A binder for this site on the bacterial flavin prenyltransferase UbiX has a chemical problem to solve. The site's helices and loops mix aromatic and aliphatic side chains with acidic and basic ones, so covering the oily groups risks cutting charges off from water.

The target sequence: MSSLVVGMSGATGVIYGIRVLEALSQCGVETHLVITHSAARNIVIETDCTLESLQSMASAVYNIDDVGAAIASGSFKVDGMVVMPCSIKSLSGIAHSFNYNLLIRAADVMLKERRRLVLLVRETPLHQGQIDLMTRVTRMGGIVMPPVPAFYHKPKSMSDLINQTVGKVLDLFSLDGHLFRRWGSKDEMKVVEGCKEAVDNQGS

The starting design, a 78-residue minibinder: MHPLYKEFLEKFAEFMEAAKKKENAQEKYLELQDAFDEFFDYAQEESSKGNEEAERDLFAAFKMMYEAADILQALKNQ

This is the structural model for those sequences.
Amino acid sequence: MSSLVVGMSGATGVIYGIRVLEALSQCGVETHLVITHSAARNIVIETDCTLESLQSMASAVYNIDDVGAAIASGSFKVDGMVVMPCSIKSLSGIAHSFNYNLLIRAADVMLKERRRLVLLVRETPLHQGQIDLMTRVTRMGGIVMPPVPAFYHKPKSMSDLINQTVGKVLDLFSLDGHLFRRWGSKDEMKVVEGCKEAVDNQGS
Amino acid sequence: MHPLYKEFLEKFAEFMEAAKKKENAQEKYLELQDAFDEFFDYAQEESSKGNEEAERDLFAAFKMMYEAADILQALKNQ
Repeated sequence: MSSLVVGMSGATGVIYGIRVLEALSQCGVETHLVITHSAARNIVIETDCTLESLQSMASAVYNIDDVGAAIASGSFKVDGMVVMPCSIKSLSGIAHSFNYNLLIRAADVMLKERRRLVLLVRETPLHQGQIDLMTRVTRMGGIVMPPVPAFYHKPKSMSDLINQTVGKVLDLFSLDGHLFRRWGSKDEMKVVEGCKEAVDNQGS
Repeated sequence: MHPLYKEFLEKFAEFMEAAKKKENAQEKYLELQDAFDEFFDYAQEESSKGNEEAERDLFAAFKMMYEAADILQALKNQ
């Protein structure tokens, strides 16, 4: 059974944080939720989800302003942390170890304890300074994973794209949520009728 | 001095006074965070354009936020 910190910060895309929290809970992961004030506002703006219903999905909820909370200590054992979405402001704080709120302090603990830290940085377009922040965090051992969708599995809905991103995050923590079809993992690439003769000649 | 940086410095001074008196430190810290958020948006953009003063002020503001967070934590431990 794994335990993870889930952070949500003030970029658009709070749906990613909601869905990863759902997926982690379904995997039986103990989740420690911290949400910035900006992320809480975005939940109301972007979704029909209430803050209370979101918080009820987590194993523990922390006040962003309580910088002395358990997840701010390296002695509190968690397996890693994901920040979804990760704002440029949070990225900057993490990149410079300026631990002015609980989310950034918890992320800094992950880096110092060599625990996996995944940052779903959402900002577009990007300028050089923002790219430099990503480089800095990468050198510190953080994993920068912008929510950039792939289409090779022929997604049919927005949910398919969101699940793809959530599924990749789960993969980074060696969790299998079965959220999307992996390339070559299932026979959903069925031989169309025009290819039936070739298959029959080989194996029939 | 940019007005958003001046406002940030004023809120930092108010937080430091509240922390010294051990009165309303949490409230003043939240006000400080709001001022930092507004300054950050301005200063990050200016820094990306090569404005070295904005870059130095942003770095200083981060250090002040870090100090403020440590002070607030120390007050909670008393």

All structures and outcomes here are computed, not measured. Each step mutates the binder and compares the variant with the current lead, the best design so far.

## Step 1

Tyr66 sits on binder helix 3, with contacts unknown because the starting design cannot be placed reliably on the target. Would Tyr66→Met make the binder better?

Prediction: Probably, yes, by a wide margin, and this becomes the current lead. Met66 rests against target Phe98, Asn99 and Tyr100. A flexible, nonpolar side chain may fit this loop better than a rigid ring.

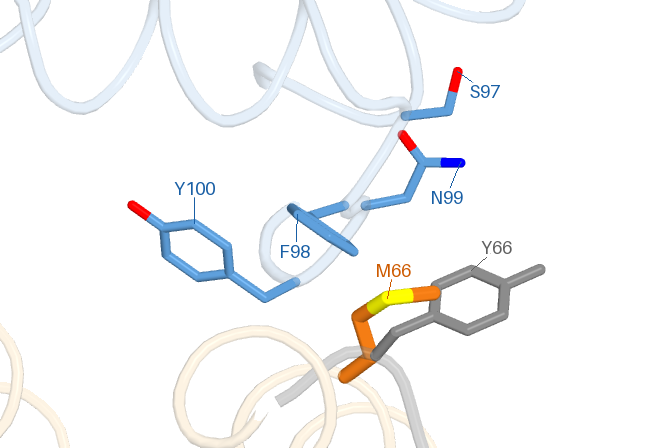
Tyr66→Met (old side chain gray, new orange) beside target Ser97, Phe98, Asn99 and Tyr100 (blue). Dashes in these pictures mark polar contacts in a single prediction; the text goes by what most predictions agree on, which may be fewer bonds.

## Step 2

Phe40, on helix 2, lies against target Ile88, Lys89 and Ser92, while Lys63, on helix 3, touches target Phe98. Is Phe40→Leu/Lys63→Leu likely to gain or lose affinity?

Prediction: Likely to lose a great deal. No dependable binding arrangement remains. Losing the ring may leave a gap, but either mutation could be responsible.

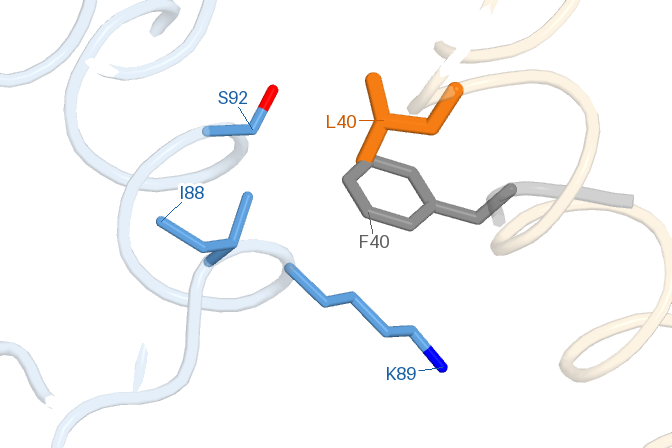
Phe40→Leu with target Ile88, Lys89 and Ser92.

## Step 3

Tyr29, on helix 2, touches target Asp65 and hydrogen-bonds to the backbone of target Tyr100. Is Tyr29→Leu likely to hurt the interaction?

Prediction: No, it probably stays the same, and the lead keeps tyrosine. Leu29 still meets Asp65. The hydrogen bond goes, as does binder Phe62's contact with target Gly93, suggesting that neither matters much.

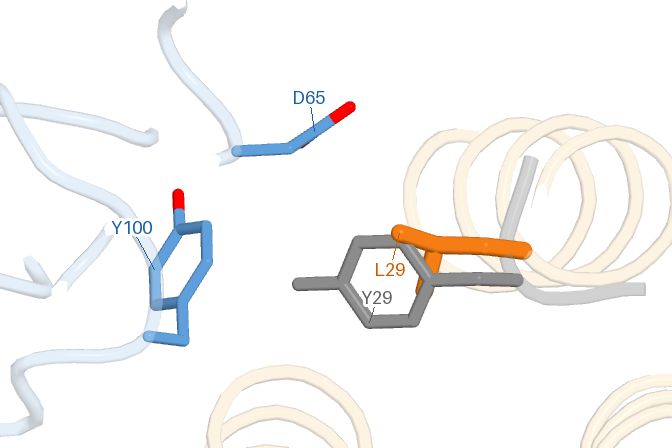
Tyr29→Leu with target Asp65 and Tyr100.

## Step 4

Gln44, on helix 2, only grazes target Ile88, Ser92, His127, Gly129, Gln130 and Leu133. Up, down or flat: how does Gln44→Phe affect predicted binding?

Prediction: Up, sharply, and the mutation is carried forward. Phe44 settles against all of these except Ser92, probably filling a partly hydrophobic hollow. Binder Glu45 gains a hydrogen bond to target His127, while binder Phe62 leaves target Gly93.

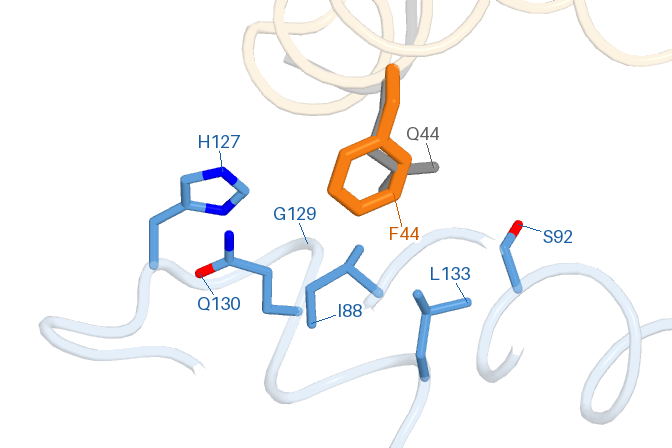
Gln44→Phe among target Ile88, Ser92, His127, Gly129, Gln130 and Leu133.

## Step 5

Met65, on helix 3, leans on target Tyr100. Would Met65→Tyr be expected to bind any differently from the current lead?

Prediction: No, essentially no differently, so methionine stays. Tyr65 also meets Tyr100, which seems to accept either partner. Binder Gln26, Leu30 and Phe36 lose their respective contacts with target Asp65, His37 and Tyr100.

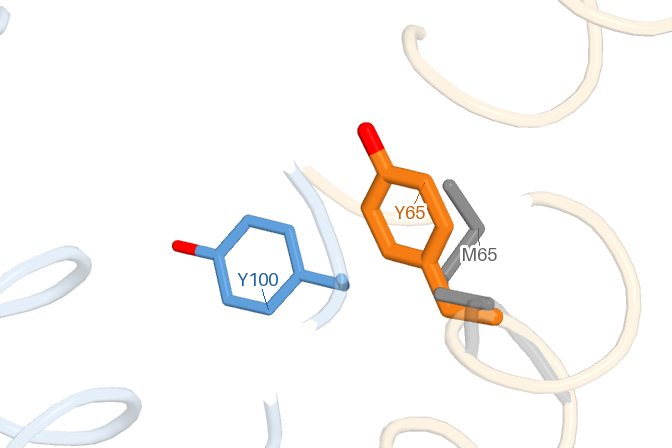
Met65→Tyr beside target Tyr100.

## Step 6

Lys76, on helix 3, just brushes target Asp65. Which way does predicted affinity move with Lys76→His?

Prediction: Nowhere; it stays put, as does the lead. His76 makes no lasting contact, so this position is probably peripheral.

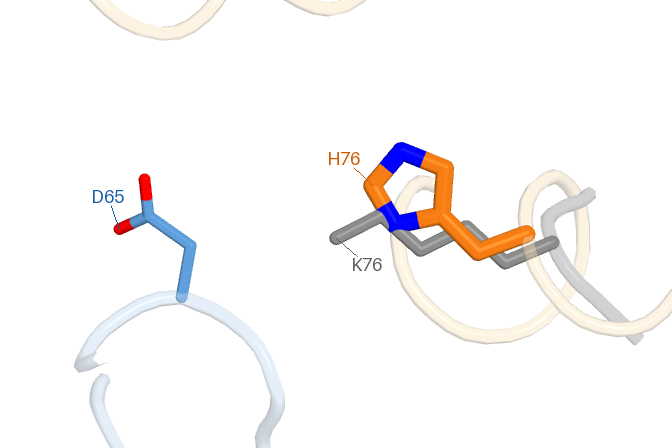
Lys76→His with target Asp65.

## Step 7

On helix 2, Tyr29 contacts target Asp65 and the Tyr100 backbone, and Leu30 rests on target His37. Would Tyr29→Lys/Leu30→Asp make the binder better?

Prediction: Probably, yes, and both mutations join the current lead. Target Asp65 gains a salt bridge with Lys29 and a contact with binder Leu72, but loses a hydrogen bond from binder Gln33 and now has the negative Asp30 nearby. These mixed changes do not clearly explain the gain, and neither mutation can take sole credit.

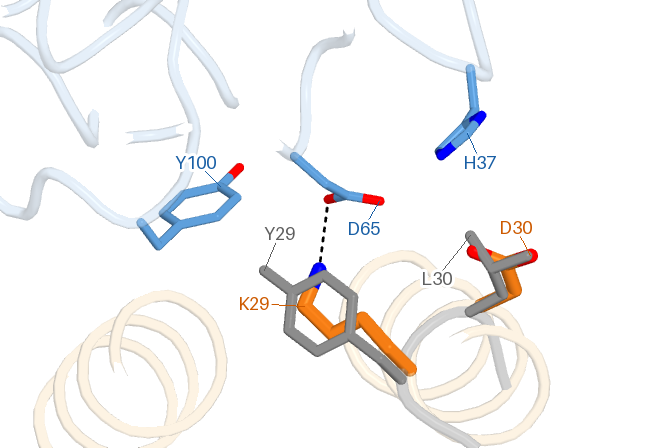
Tyr29→Lys/Leu30→Asp with target His37, Asp65 and Tyr100.

## Step 8

Phe44 contacts target Ile88, His127, Gly129, Gln130 and Leu133, and Met66 lies along target Phe98, Asn99 and Tyr100. Is Phe44→His/Met66→Glu likely to gain or lose affinity?

Prediction: Likely to lose affinity. His44 gives up Gly129 and Leu133, and binder Glu45 stops pressing on target His127. Glu66 keeps only Asn99, hydrogen-bonding to its backbone. Reduced nonpolar contact is a plausible cause, though each mutation's share is unknown.

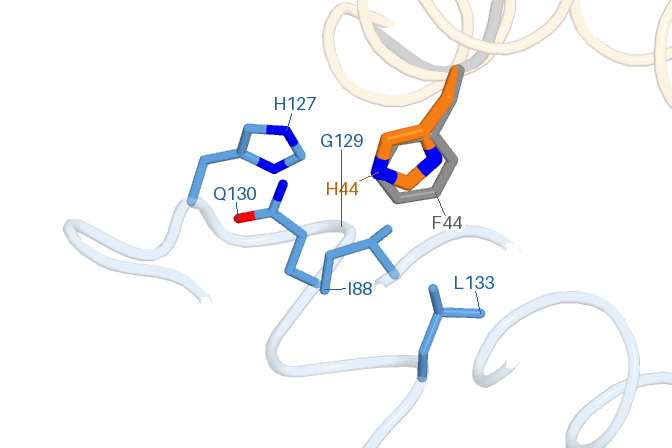
Phe44→His among target Ile88, His127, Gly129, Gln130 and Leu133.

## Step 9

Phe40 covers Ile88, Lys89 and Ser92 on a target helix. Is Phe40→Val likely to hurt the interaction?

Prediction: Yes, it likely hurts badly. Val40 reaches only Lys89, which loses its packing with binder Asp37. Binder Phe44 trades target His127 and Gly129 for Ser92, and binder Ser48 meets His127. Valine seems too short to replace the ring, and its branched shape also suits helices poorly.

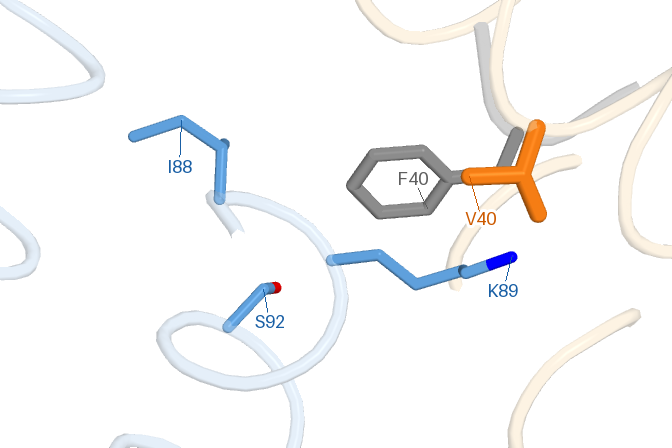
Phe40→Val with target Ile88, Lys89 and Ser92.

## Step 10

Gln73, on helix 3, lies along target Asp66, Val67 and Gly68, hydrogen-bonding to Asp66 and the Val67 backbone. Is predicted binding up, down or flat with Gln73→Glu?

Prediction: Flat, so glutamine stays. Glu73 still touches Val67 and Gly68, but loses the hydrogen bonds and brings a negative charge near Asp66. The contacts do not explain why this costs so little.

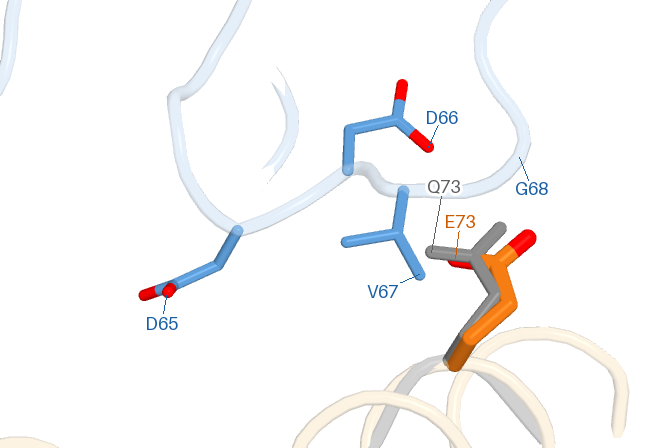
Gln73→Glu beside target Asp65, Asp66, Val67 and Gly68.

## Step 11

Phe59, on helix 3, sits against target His96 and Phe98. Would Phe59→Asn be expected to bind differently from the current lead?

Prediction: No, much the same, and the lead stands. Asn59 only skims Phe98, and binder Lys63 loses hold of that ring. A new salt bridge between binder Asp34 and target Arg41 may compensate, or Phe59 may simply contribute little.

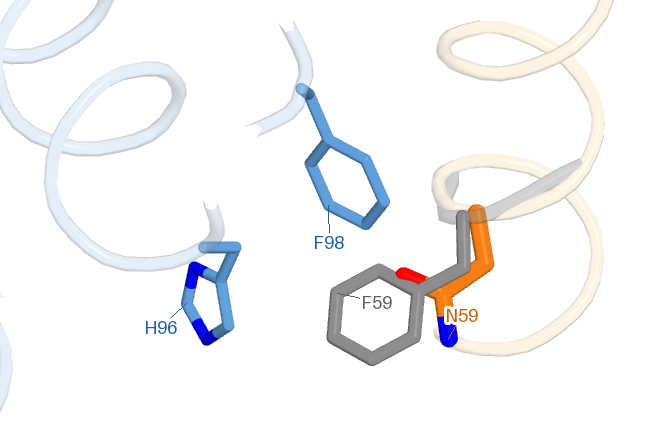
Phe59→Asn with target His96 and Phe98.

## Step 12

Asp70, on helix 3, forms a salt bridge with target Arg105. In which direction does Asp70→Glu move computed affinity?

Prediction: Neither; it holds steady, and aspartate stays. Glu70 preserves the bridge, which apparently tolerates either length of acid. Binder Met66 and Gln73 slip off target Asn99 and Gly68, respectively.

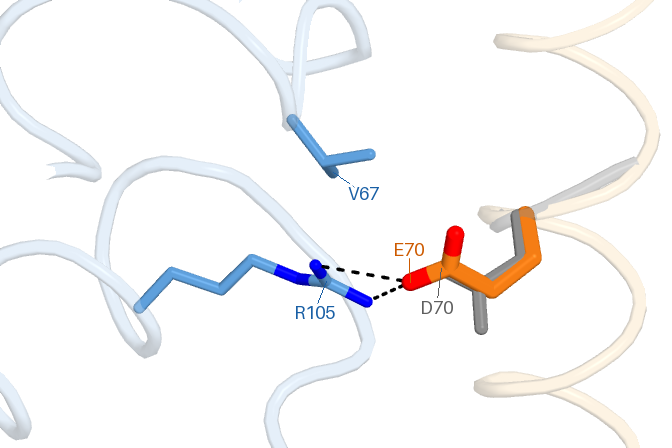
Asp70→Glu with target Val67 and Arg105.

## Step 13

On helix 2, Phe36 touches target Lys89 and Tyr100, and Phe40 touches target Ile88, Lys89 and Ser92. Would Phe36→Met/Phe40→Pro make the binder better?

Prediction: Probably not; it looks far worse. The binder can no longer be positioned with confidence. Proline removes the aromatic ring and probably distorts the helix, although Met36 may add to the damage.

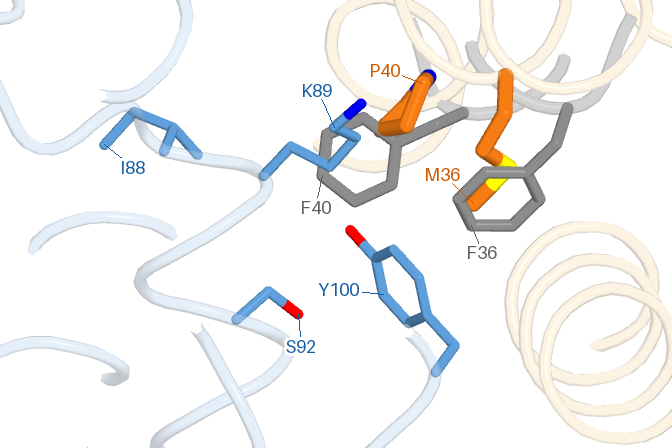
Phe36→Met/Phe40→Pro with target Ile88, Lys89, Ser92 and Tyr100.

## Step 14

In the current lead, Phe59 still meets target His96 and Phe98. Is Phe59→Leu likely to gain or lose affinity?

Prediction: Likely neither, leaving the lead unchanged. Leu59 keeps only Phe98, and binder Asp34 again pairs with target Arg41. Packing is lost between binder Lys63 and Phe98, and between binder Gln73 and target Asp66 and Gly68. As with asparagine, the ring at 59 appears dispensable.

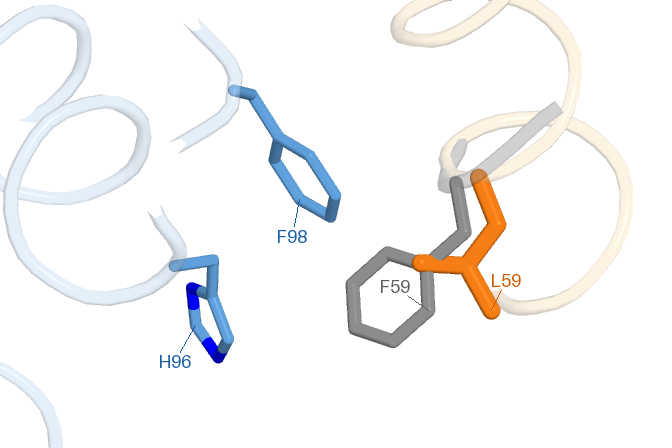
Phe59→Leu with target His96 and Phe98.

## Step 15

Phe36 contacts target Lys89 and Tyr100, while Gln73 touches and hydrogen-bonds to the target's Asp66–Gly68 stretch. Is Phe36→Tyr/Gln73→Phe likely to hurt the interaction?

Prediction: Yes, it likely does. Both residues keep their neighbours, but Phe73 lacks glutamine's hydrogen bonds. Binder Phe62, Lys63 and Ala69 lose target Tyr100, Phe98 and Val67, respectively, although binder Asp37 and Asp41 gain polar contacts with target Lys89. Since Glu73 loses the same hydrogen bonds harmlessly, added bulk at either position is the likelier cause.

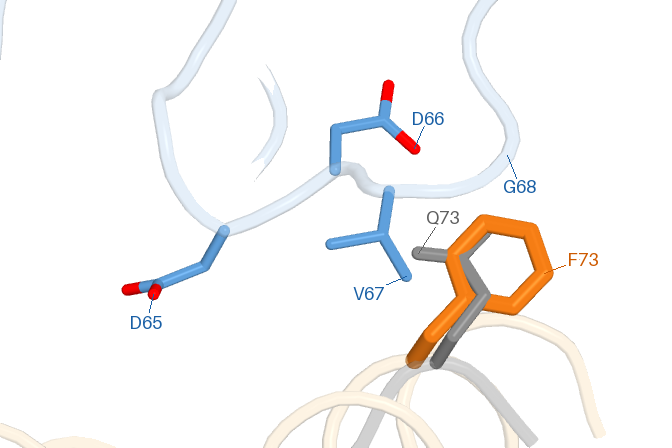
Gln73→Phe beside target Asp65, Asp66, Val67 and Gly68.

## Step 16

Lys29 forms a salt bridge with target Asp65. Up, down or flat: what does Lys29→His do to modelled binding?

Prediction: Flat, so lysine stays. His29 scarcely reaches Asp65, which suggests that the salt bridge is not essential to the gain in step 7.

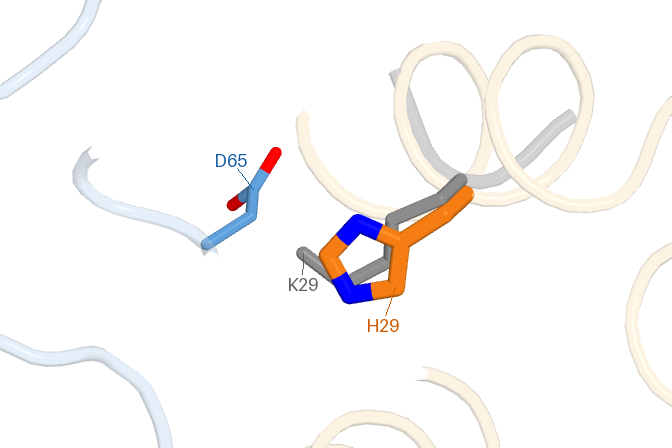
Lys29→His with target Asp65.

## What the predictions favor

The best design carries Tyr29→Lys/Leu30→Asp/Gln44→Phe/Tyr66→Met. It ranks far above the start, and its interface is predicted with confidence.

Its sequence: MHPLYKEFLEKFAEFMEAAKKKENAQEKKDELQDAFDEFFDYAFEESSKGNEEAERDLFAAFKMMMEAADILQALKNQ

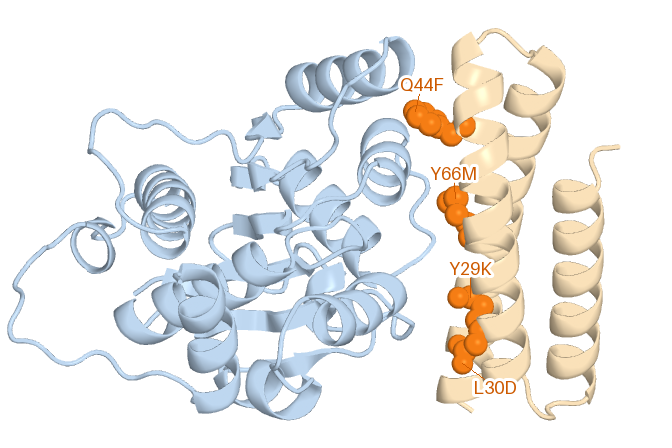
The final complex, with the target pale blue, the binder pale orange and side chains that differ from the start as orange spheres.

The predictions favor an interface carried by nonpolar side chains on binder helices 2 and 3. Position 40 prefers phenylalanine against target Ile88, Lys89 and Ser92. Position 44 prefers another phenylalanine, reaching target Ile88 and Leu133, and position 66 prefers methionine along the target's Phe98–Tyr100 loop.

Around this core, they favor the polar pair Lys29 and Asp30 in the binder, with histidine acceptable at 29. Either acid at binder position 70 suits target Arg105, and binder positions 59, 65 and 76 tolerate the replacements tried.

They argue most clearly against shrinking binder Phe40, since every variant lacking it fares far worse. On the weaker evidence of paired mutations, they also discourage polar residues at 44 and 66 together, and extra bulk at 36 and 73 together.